A tryptophan is the bulkiest residue in our site, a patch of oily and charged side chains on holo-[acyl-carrier-protein] synthase from Thermoprotei. The binder is a nanobody. Every structure here is a model, and every verdict on binding is calculated rather than measured.

The target: MGGRLILGVGVDIESVSRLRNIRASVRERMINRILTDKEKAYCLGRVDPYPCIVARFCVKEAFVKALGIKDSWSIPFRDVEVLGRPPTLSARGKAKEILDKLGAKKIHISLSHTSDYAVAMVIIEG

The starting nanobody: QVQLQESGGGLVQPGGSLRLSCAASGDVSRILFMGWYRQSPGKQRELVATIFRSVGLDHVYSVKGRFTISRENAKNAWYLQMNSLKPEDTGVYYCHAFSFSLSESWGQGTQVTVSS

Co-folded model of the target and the binder:
């Protein structure tokens, strides 16, 4: 019986205060481009939504890093969705195509945040 | 820090076209989105077009259908294609970048003048 392989690992840490401090119109456009409708509804329902939002951004950035692709601009943020308790990553569209080409079998994520910072890690197992 | 340099401005007749270029250098891997803003005489700077890292073009309604922002893959360069130019498009055009881990960066601007 063959063993499983780690195909990639990615990590990302981001400042929550930077999201709080940008102009509101820029922040709104950013949130709408990064989050799916379900992620947005979940995060905006919280008393302080910004750690939740930045944590999801961290997962999506860590995912792109774990893929090891040359042009991160080729994967729409909304192709990746982080939902559930504990949170899990689902992929569609271009993200799923790349995962299938890599032979990915399972994706592990972990995320954490404070009011000031969020961090996420993604491991792609084949 | 990201550094931005615009080029391609100039004088053009109404109905003409221009292509503005924005070259980015420095910590470009952290750029989340790029935009073009313009400042017409006596007016405040306004967003013209923006592009997010995750592919997609956003147009502000005042220039929808006439101006297109694009990114050249493998280069850190962004373009604003301006077609069917009108005198009210006259102004200084600024390239703008936002990095999630950095603040905003602005170019020095390039003048576009549309007159007969």
């Amino acid at each position: 019986m063959g063993g499983r392989l780690i195909l990639g690992v990615g990590v990302d840490i981001e400042s929550v205060s930077r999201l709080r401090n940008i102009r509101a119109s820029v922040r709104e456009r950013m949130i709408n481009r990064i989050l799916t409708d379900k992620e947005k509804a979940y995060c905006l329902g919280r008393v302080d939504p910004y750690p939740c939002i930045v944590a999801r951004f961290c997962v999506k950035e860590a995912f792109v890093k774990a893929l090891g692709i040359k042009d991160s601009w080729s994967i729409p943020f909304r192709d990746v969705e982080v939902l559930g308790r504990p949170p899990t990553l689902s992929a569609r569209g271009k993200a799923k195509e790349i995962l299938d080409k890599l032979g990915a079998k399972k994706i592990h994520i972990s995320l954490s945040h404070t009011s000031d910072y969020a961090v996420a890690m993604v491991i792609i197992e084949g | 820090q990201v550094q931005l340099q615009e080029s391609g401005g100039g004088l053009v007749q109404p109905g003409g076209s221009l292509r503005l270029s924005c070259a980015a250098s420095g910590d470009v891997s952290r750029i989340l989105f790029m935009g073009w803003y313009r400042q017409s005489p006596g007016k405040q700077r306004e967003l013209v077009a923006t592009i997010f890292r995750s592919v997609g073009l956003d147009h502000v309604y005042s220039v929808k259908g006439r101006f297109t922002i694009s990114r050249e893959n493998a280069k850190n360069a962004w373009y604003l294609q301006m077609n069917s130019l009108k005198p009210e498009d006259t102004g200084v055009y600024y390239c703008h970048a936002f990095s999630f881990s950095l603040s905003e960066s602005w170019g020095q601007g390039t003048q576009v003048t549309v007159s007969s």

Numbering is sequential along each chain, with no antibody scheme. Mutated residues belong to the binder, and the partners they touch belong to the target. Each candidate is built on, and compared with, the best design so far, called the incumbent.

Q: In CDR3, Ser103 grazes Arg18 and Glu104 forms a salt bridge with Arg23. Suppose we swap in Ser103Gln/Glu104Ile. Would that be an upgrade for binding?

A: No, the prediction is more of a wash, and the starting design stays. Gln103 packs against Arg18, while Ile104 finds no lasting partner. Either the bridge is worth little or the new packing offsets its loss.

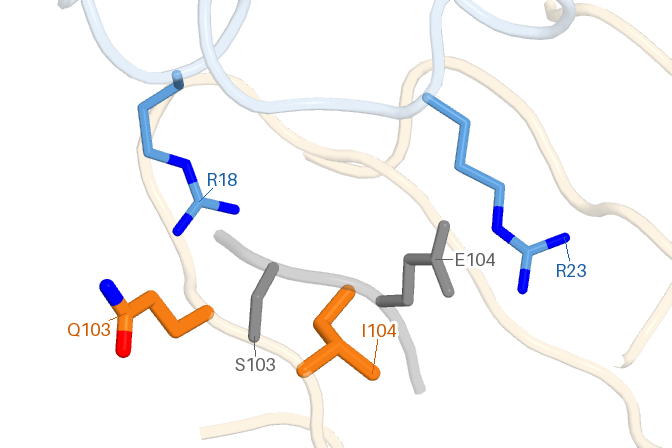
Ser103Gln/Glu104Ile near target Arg18 and Arg23, with old side chains gray, new ones orange and target residues blue. In every panel, a dashed line is a polar contact in that particular model; the description keeps to bonds found in a majority of the models.

Q: Also in CDR3, Phe100 packs against Glu14, Leu19, Met30 and Phe57, while Leu102 only brushes Arg18. Does Phe100Met/Leu102Phe leave binding intact?

A: Yes, and it is predicted to improve it, so this becomes the incumbent. Phe102 takes over all four of those partners and adds Arg18 and Val54, while Met100 lies against Phe57 and Glu61. The pair probably fills this largely hydrophobic pocket more completely.

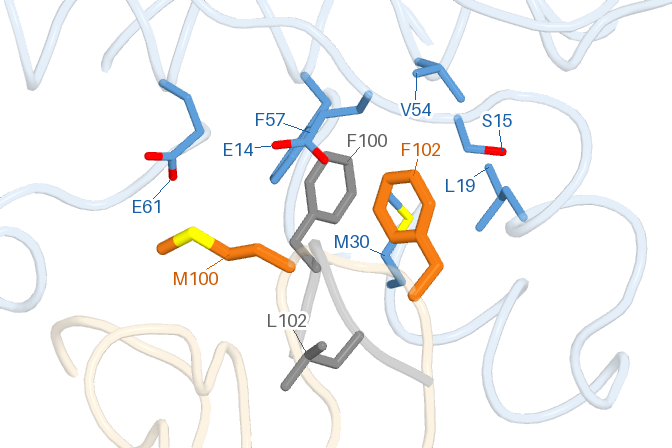
Phe100Met/Leu102Phe by target Leu19, Met30, Val54, Phe57 and Glu61, with the old binder laid onto the new pose.

Q: In CDR2, Ile51 grazes Trp73 and Phe52 rests on Arg33. Is the effect of Ile51Asp/Phe52Leu on affinity enhancing, neutral or detrimental?

A: Strongly detrimental, as computed. Both new residues keep the same partners, so the contacts do not explain the drop. A charge at a formerly oily position may be costly, as may losing a ring beside arginine.

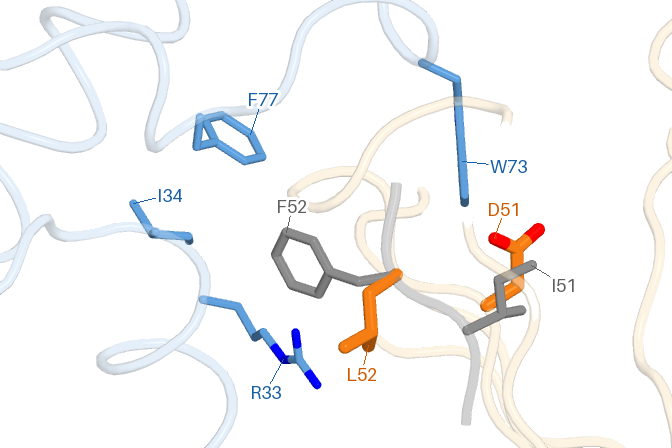
Ile51Asp/Phe52Leu near target Arg33 and Trp73.

Q: CDR2's Arg53 bridges to Glu61 and packs on Ser72, Trp73 and Phe77, while Phe102 fills its pocket. Would Arg53His/Phe102Leu compromise the binder's hold?

A: Yes, the modelled hold weakens. His53 makes hydrogen bonds to the backbone of Ser72, Trp73 and Ile75 but loses the salt bridge, and Leu102 merely skims the pocket. Either loss could be responsible.

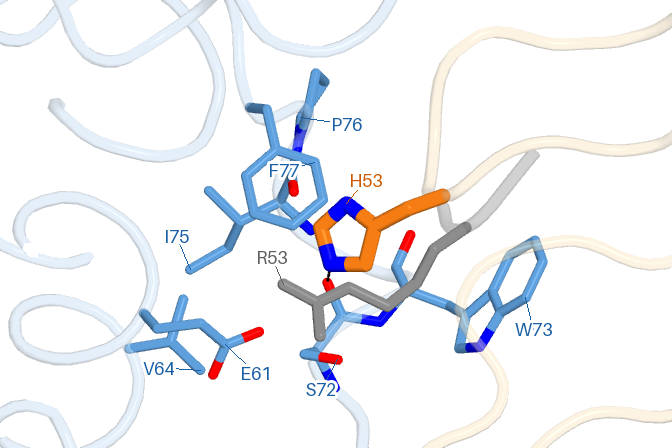
Arg53His near target Glu61, Ser72, Trp73 and Ile75.

Q: In CDR1, Arg30 pairs with Glu14, and Leu32 packs on Phe57 and Phe77. Is Arg30Gln/Leu32Arg a poorer binder than the incumbent?

A: Yes, it is predicted to be poorer. Gln30 has no steady partner. Arg32 reaches Phe57 and bridges to Glu61, but the binder's Met100 loses both of those residues, so the new arginine may simply displace a useful neighbour.

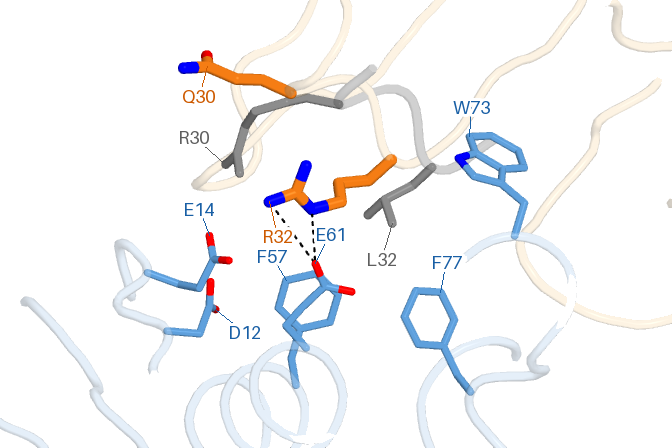
Arg30Gln/Leu32Arg near target Glu14, Phe57, Glu61 and Phe77.

Q: Arg53 and Glu104 hold salt bridges to Glu61 and Arg23, respectively. How would you characterise the effect of Arg53Ile/Glu104Gln?

A: Very unfavourable: predicted binding suffers badly. The model cannot place this binder reliably, so there are no new contacts to read. Since an earlier candidate tolerated losing Glu104, suspicion falls mainly on position 53.

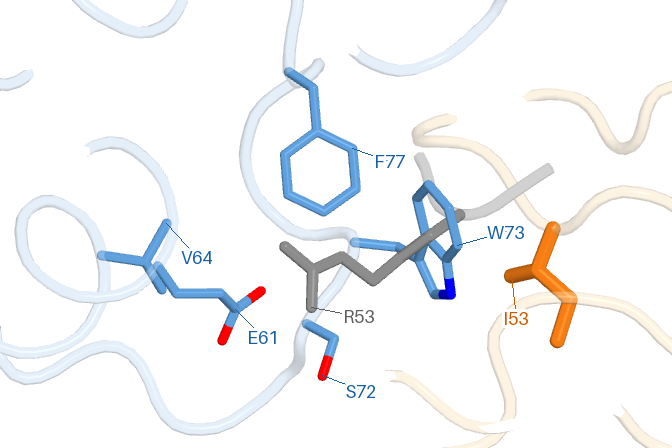
Arg53Ile with target Glu61, Trp73 and Phe77.

Q: Phe102 reaches as far as Val54 and Phe57, and Glu104 pairs with Arg23. Would swapping in Phe102Leu/Glu104Tyr be an upgrade?

A: No, a predicted downgrade. Leu102 keeps Arg18, Leu19 and Met30 but loses Glu14, Val54 and Phe57, and Tyr104 only grazes Val26. The binder's framework Tyr37 also loses its hydrogen bond to Arg23. Leucine seems too small for the pocket, though both mutations may contribute.

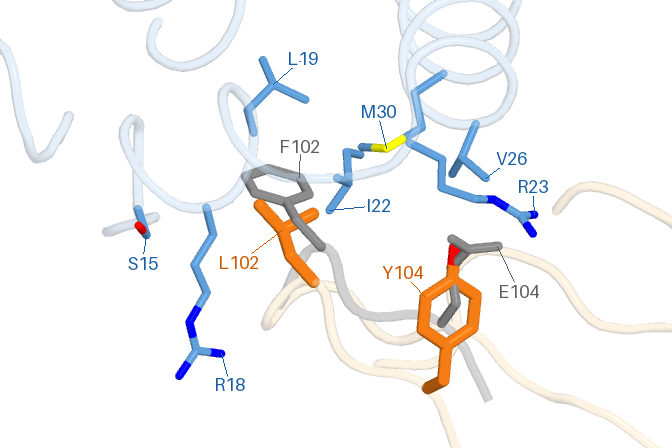
Phe102Leu/Glu104Tyr near target Arg18, Leu19, Arg23, Val26 and Met30.

Q: Return to the bridges from Arg53 to Glu61 and from Glu104 to Arg23. Does Arg53Ser/Glu104Asp leave binding intact?

A: No, it severely impairs computed binding, and again no trustworthy pose emerges. Aspartate preserves the charge at 104, whereas serine gives up both charge and reach, which points once more to Arg53.

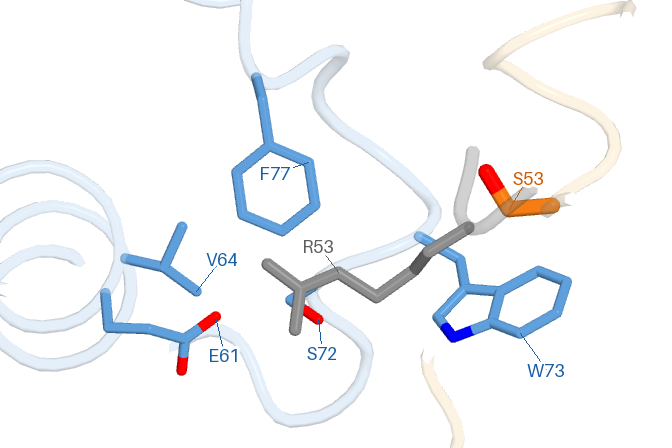
Arg53Ser with target Glu61, Trp73 and Phe77.

Q: CDR3's Phe98 covers Ile22, Val26 and Met30, near the pocket holding Phe102. Would you class Phe98Arg/Phe102Trp as enhancing, neutral or detrimental?

A: Detrimental in the model. Arg98 keeps Val26 and Met30 but brings charge to an oily surface. Trp102 gains Ile22 while missing Glu14, Val54 and Phe57, suggesting that the larger ring cannot seat as deeply. The binder's Tyr37 and Glu104 both let go of Arg23.

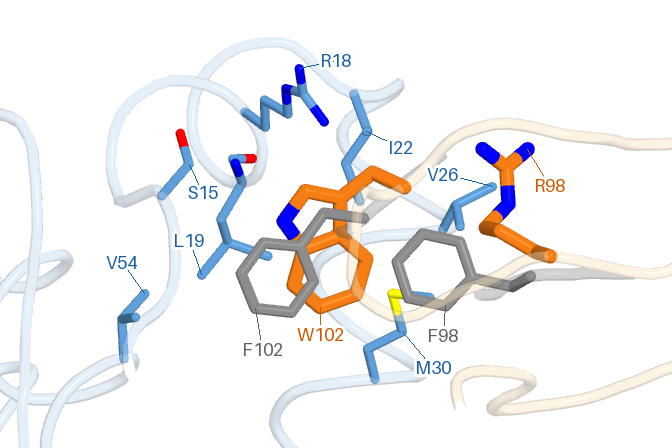
Phe98Arg/Phe102Trp near target Leu19, Ile22, Val26, Met30 and Val54.

Q: In CDR2, Phe52 rests on Arg33 and Ser54 on Pro76. Would Phe52Gln/Ser54Tyr compromise the hold on the target?

A: Yes, the hold is expected to loosen. Gln52 stays on Arg33, while Tyr54 packs on Arg33, Ile34 and Phe77 and makes a backbone hydrogen bond with Phe77. These added contacts do not explain the decline, though losing the ring at 52 might.

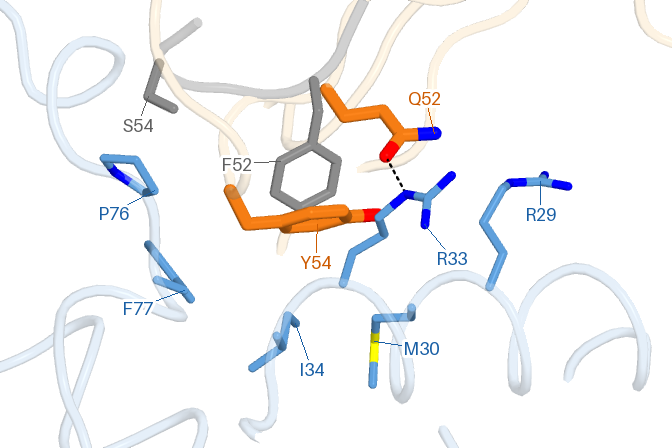
Phe52Gln/Ser54Tyr by target Arg33, Ile34, Pro76 and Phe77, with the old binder laid onto the new pose.

Q: CDR1's Phe33 packs on Val26 and Met30, and Ser54 touches Pro76. Does Phe33Leu/Ser54Ala bind more poorly than the incumbent?

A: Yes, more poorly by prediction. Ala54 keeps Pro76 and adds Ile75, but Leu33 only brushes Arg29. Lost hydrophobic cover at 33 is the likelier cause.

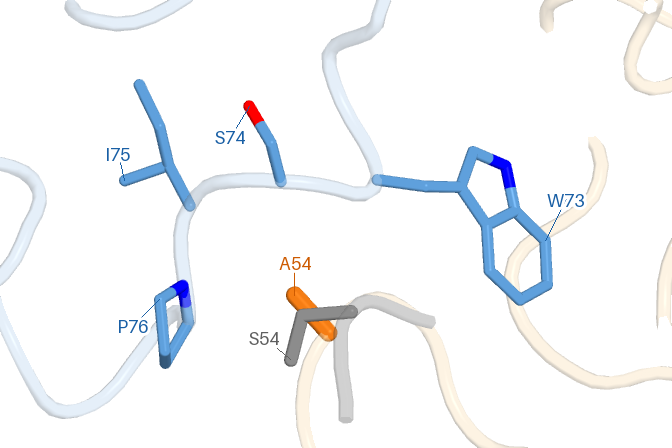
Ser54Ala near target Ile75 and Pro76.

Q: Ser54 lies against Pro76, and Ser103 has no steady partner. What does Ser54Gly/Ser103Arg do to binding?

A: The effect is favourable: predicted binding improves, and this candidate becomes the incumbent. Gly54 forms a backbone-to-backbone hydrogen bond with Trp73, perhaps because glycine lets the loop bend closer. Arg103 packs on Arg18 despite their like charges, as arginines sometimes do. Neither mutation can be credited alone.

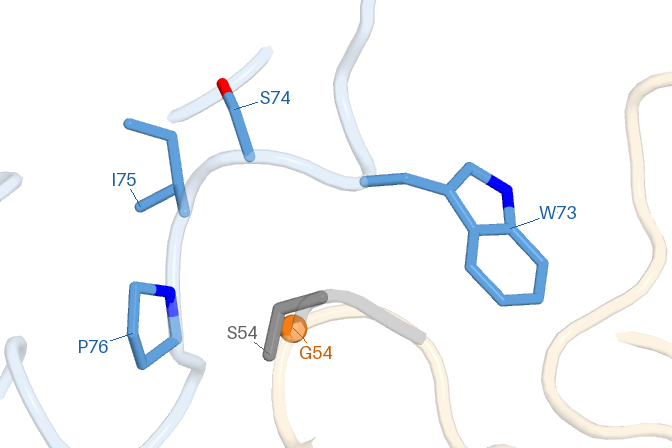
Ser54Gly near target Trp73 and Pro76.

Q: Ile51 now packs on Trp73, and CDR3's Ser101 makes a backbone hydrogen bond to Arg18. Suppose we try Ile51Met/Ser101Tyr. Is that an upgrade?

A: No, a steep predicted downgrade. Met51 still meets Trp73, and Tyr101 keeps the Arg18 bond while adding packing and a hydrogen bond with Glu14. The contacts leave this result unexplained.

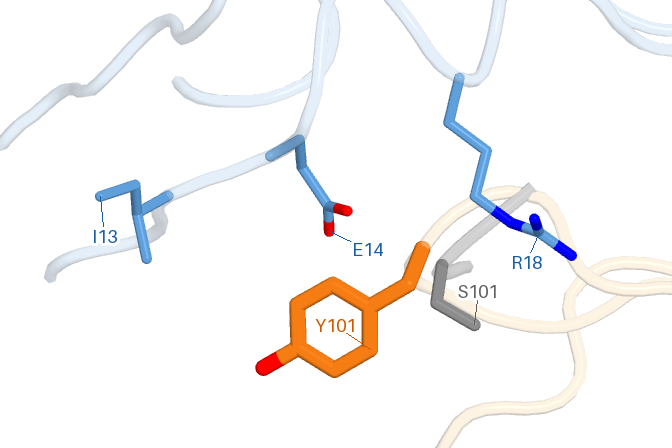
Ser101Tyr near target Glu14 and Arg18.

Q: Leu32 packs on Phe57 and Phe77, Phe52 on Arg29 and Arg33, and Phe98 on Ile22, Val26 and Met30. CDR2's Asp58 bridges to Arg33. Does Leu32Ile/Phe52Tyr/Asp58Glu/Phe98Val leave binding intact?

A: Yes, and modelled binding improves, so all four mutations carry forward. Tyr52 keeps both arginines, Val98 keeps Val26 and Met30, Ile32 makes only glancing contacts, and Glu58 has no steady partner. Elsewhere, the binder's Phe33 shifts from Val26 to Arg29 and Met30, and its Glu104 gains Ile22. With contacts lost as well as gained, the cause is unclear, though neighbours may settle more comfortably.

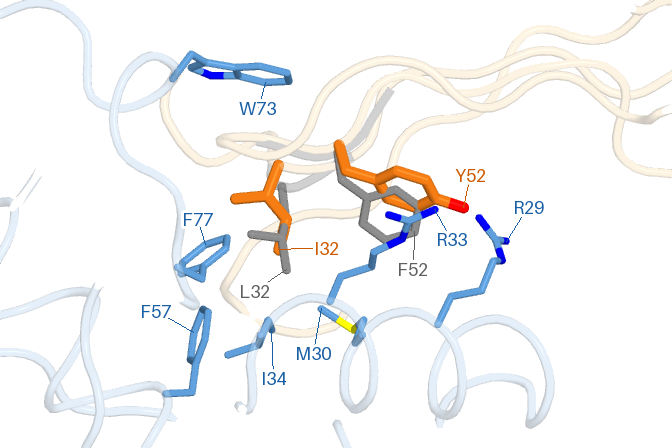
Leu32Ile and Phe52Tyr near target Arg29, Arg33, Phe57 and Phe77.

Q: Ser101 has its backbone bond to Arg18, and Phe102 sits among Leu19, Met30, Val54 and Phe57. Is Ser101Thr/Phe102His enhancing, neutral or detrimental?

A: Highly detrimental to predicted affinity. Thr101 preserves the bond, but His102 makes no stable contact. A more polar ring probably gains little from this oily pocket.

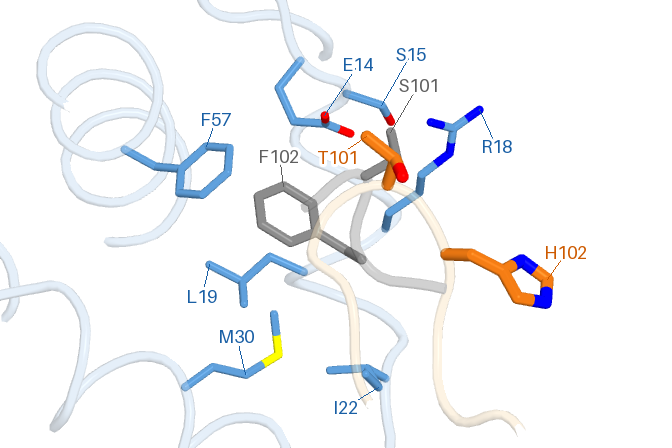
Ser101Thr/Phe102His near target Arg18, Leu19, Met30 and Phe57.

Q: Phe33 lies on Arg29 and Met30, while Arg53 bridges to Glu61 and packs on Ser72, Trp73 and Phe77. Would Phe33Leu/Arg53Val compromise the hold?

A: Yes, the computed hold weakens sharply. Leu33 barely reaches its partners, and Val53 keeps Trp73 and Phe77 but loses Ser72 and the bridge. Hydrophobic packing alone seems insufficient at 53, although the smaller residue at 33 may share the blame.

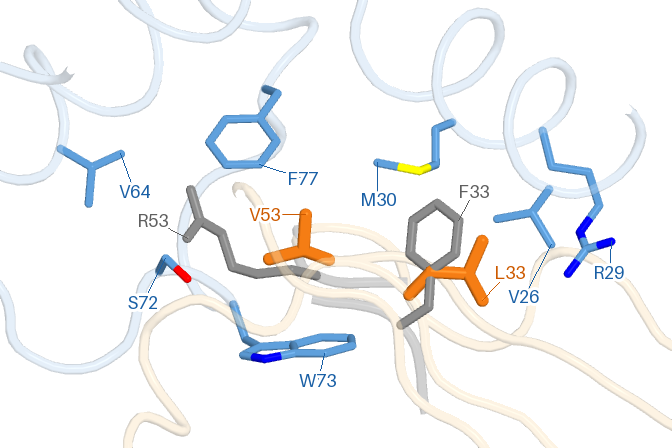
Phe33Leu/Arg53Val near target Arg29, Met30, Trp73 and Phe77.

Q: Gly54 and Ser101 make backbone bonds to Trp73 and Arg18, respectively. Ser99 grazes Met30, and Phe102 fills its pocket. Is Gly54Tyr/Ser99Thr/Ser101Arg/Phe102Leu a poorer binder than the incumbent?

A: Yes, far poorer in the prediction. Tyr54 packs on Trp73 and Pro76 without the backbone bond, Thr99 has no steady contact, and Leu102 again misses Val54 and Phe57. Arg101 bridges to Asp12 and Glu14 but sits near the positive Lys65. The new bridges apparently cannot repay the losses.

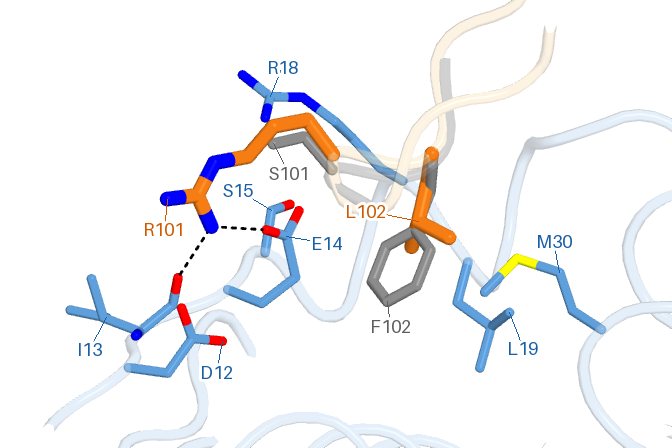
Ser101Arg and Phe102Leu near target Asp12, Glu14, Arg18, Leu19 and Met30.

Q: Phe33 packs on Arg29 and Met30, and Arg53 pairs with Glu61 beside Trp73. How would you characterise Phe33Trp/Arg53Glu?

A: Very unfavourable: modelled binding falls a long way. Trp33 keeps its partners and adds Arg33. Glu53 hydrogen-bonds to Ser72 but puts a negative charge beside Glu61, and that switch from attraction to repulsion is the likeliest cause.

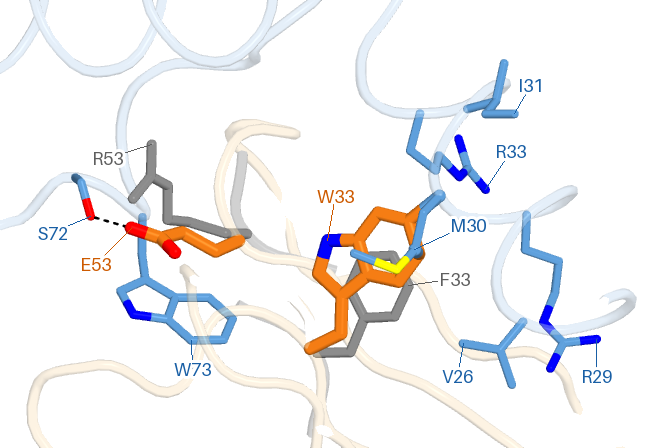
Phe33Trp/Arg53Glu near target Arg29, Met30, Arg33, Ser72 and Trp73.

The best design overall is the incumbent combining Phe100Met/Leu102Phe, Ser54Gly/Ser103Arg and Leu32Ile/Phe52Tyr/Asp58Glu/Phe98Val. It is predicted to bind far better than the start, and its interface is modelled with confidence.

Its sequence: QVQLQESGGGLVQPGGSLRLSCAASGDVSRIIFMGWYRQSPGKQRELVATIYRGVGLEHVYSVKGRFTISRENAKNAWYLQMNSLKPEDTGVYYCHAVSMSFRESWGQGTQVTVSS

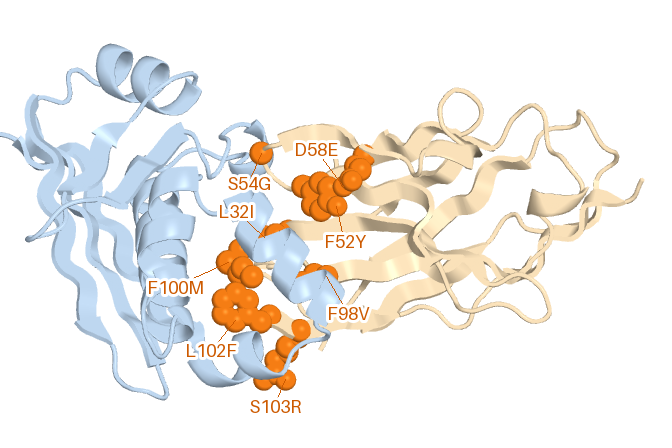
The whole final complex, with the target pale blue, the binder pale orange and side chains that differ from the start as orange spheres.

What does this target want? Mutations always came in groups, so lessons about single positions are inferences, but the predictions most consistently favor two binder residues. One is Arg53, long and positive enough to pair with the target's Glu61 while lying against Trp73 and Phe77. The other is Phe102, which fills the pocket lined by the target's Leu19, Met30, Val54 and Phe57, with a flexible Met100 alongside.

Around these, the predictions favor binder rings at 33 and 52 against the target's Arg29, Met30 and Arg33, a hydrophobic residue at 98, glycine at 54 and serine at 101. The binder's Arg30 complements the target's Asp12 and Glu14, while its bridges from 58 and 104 look more negotiable. The predictions argue against short or acidic residues at 53, against leucine, tryptophan or histidine at 102, and against trading a well-fitted side chain for extra contacts elsewhere.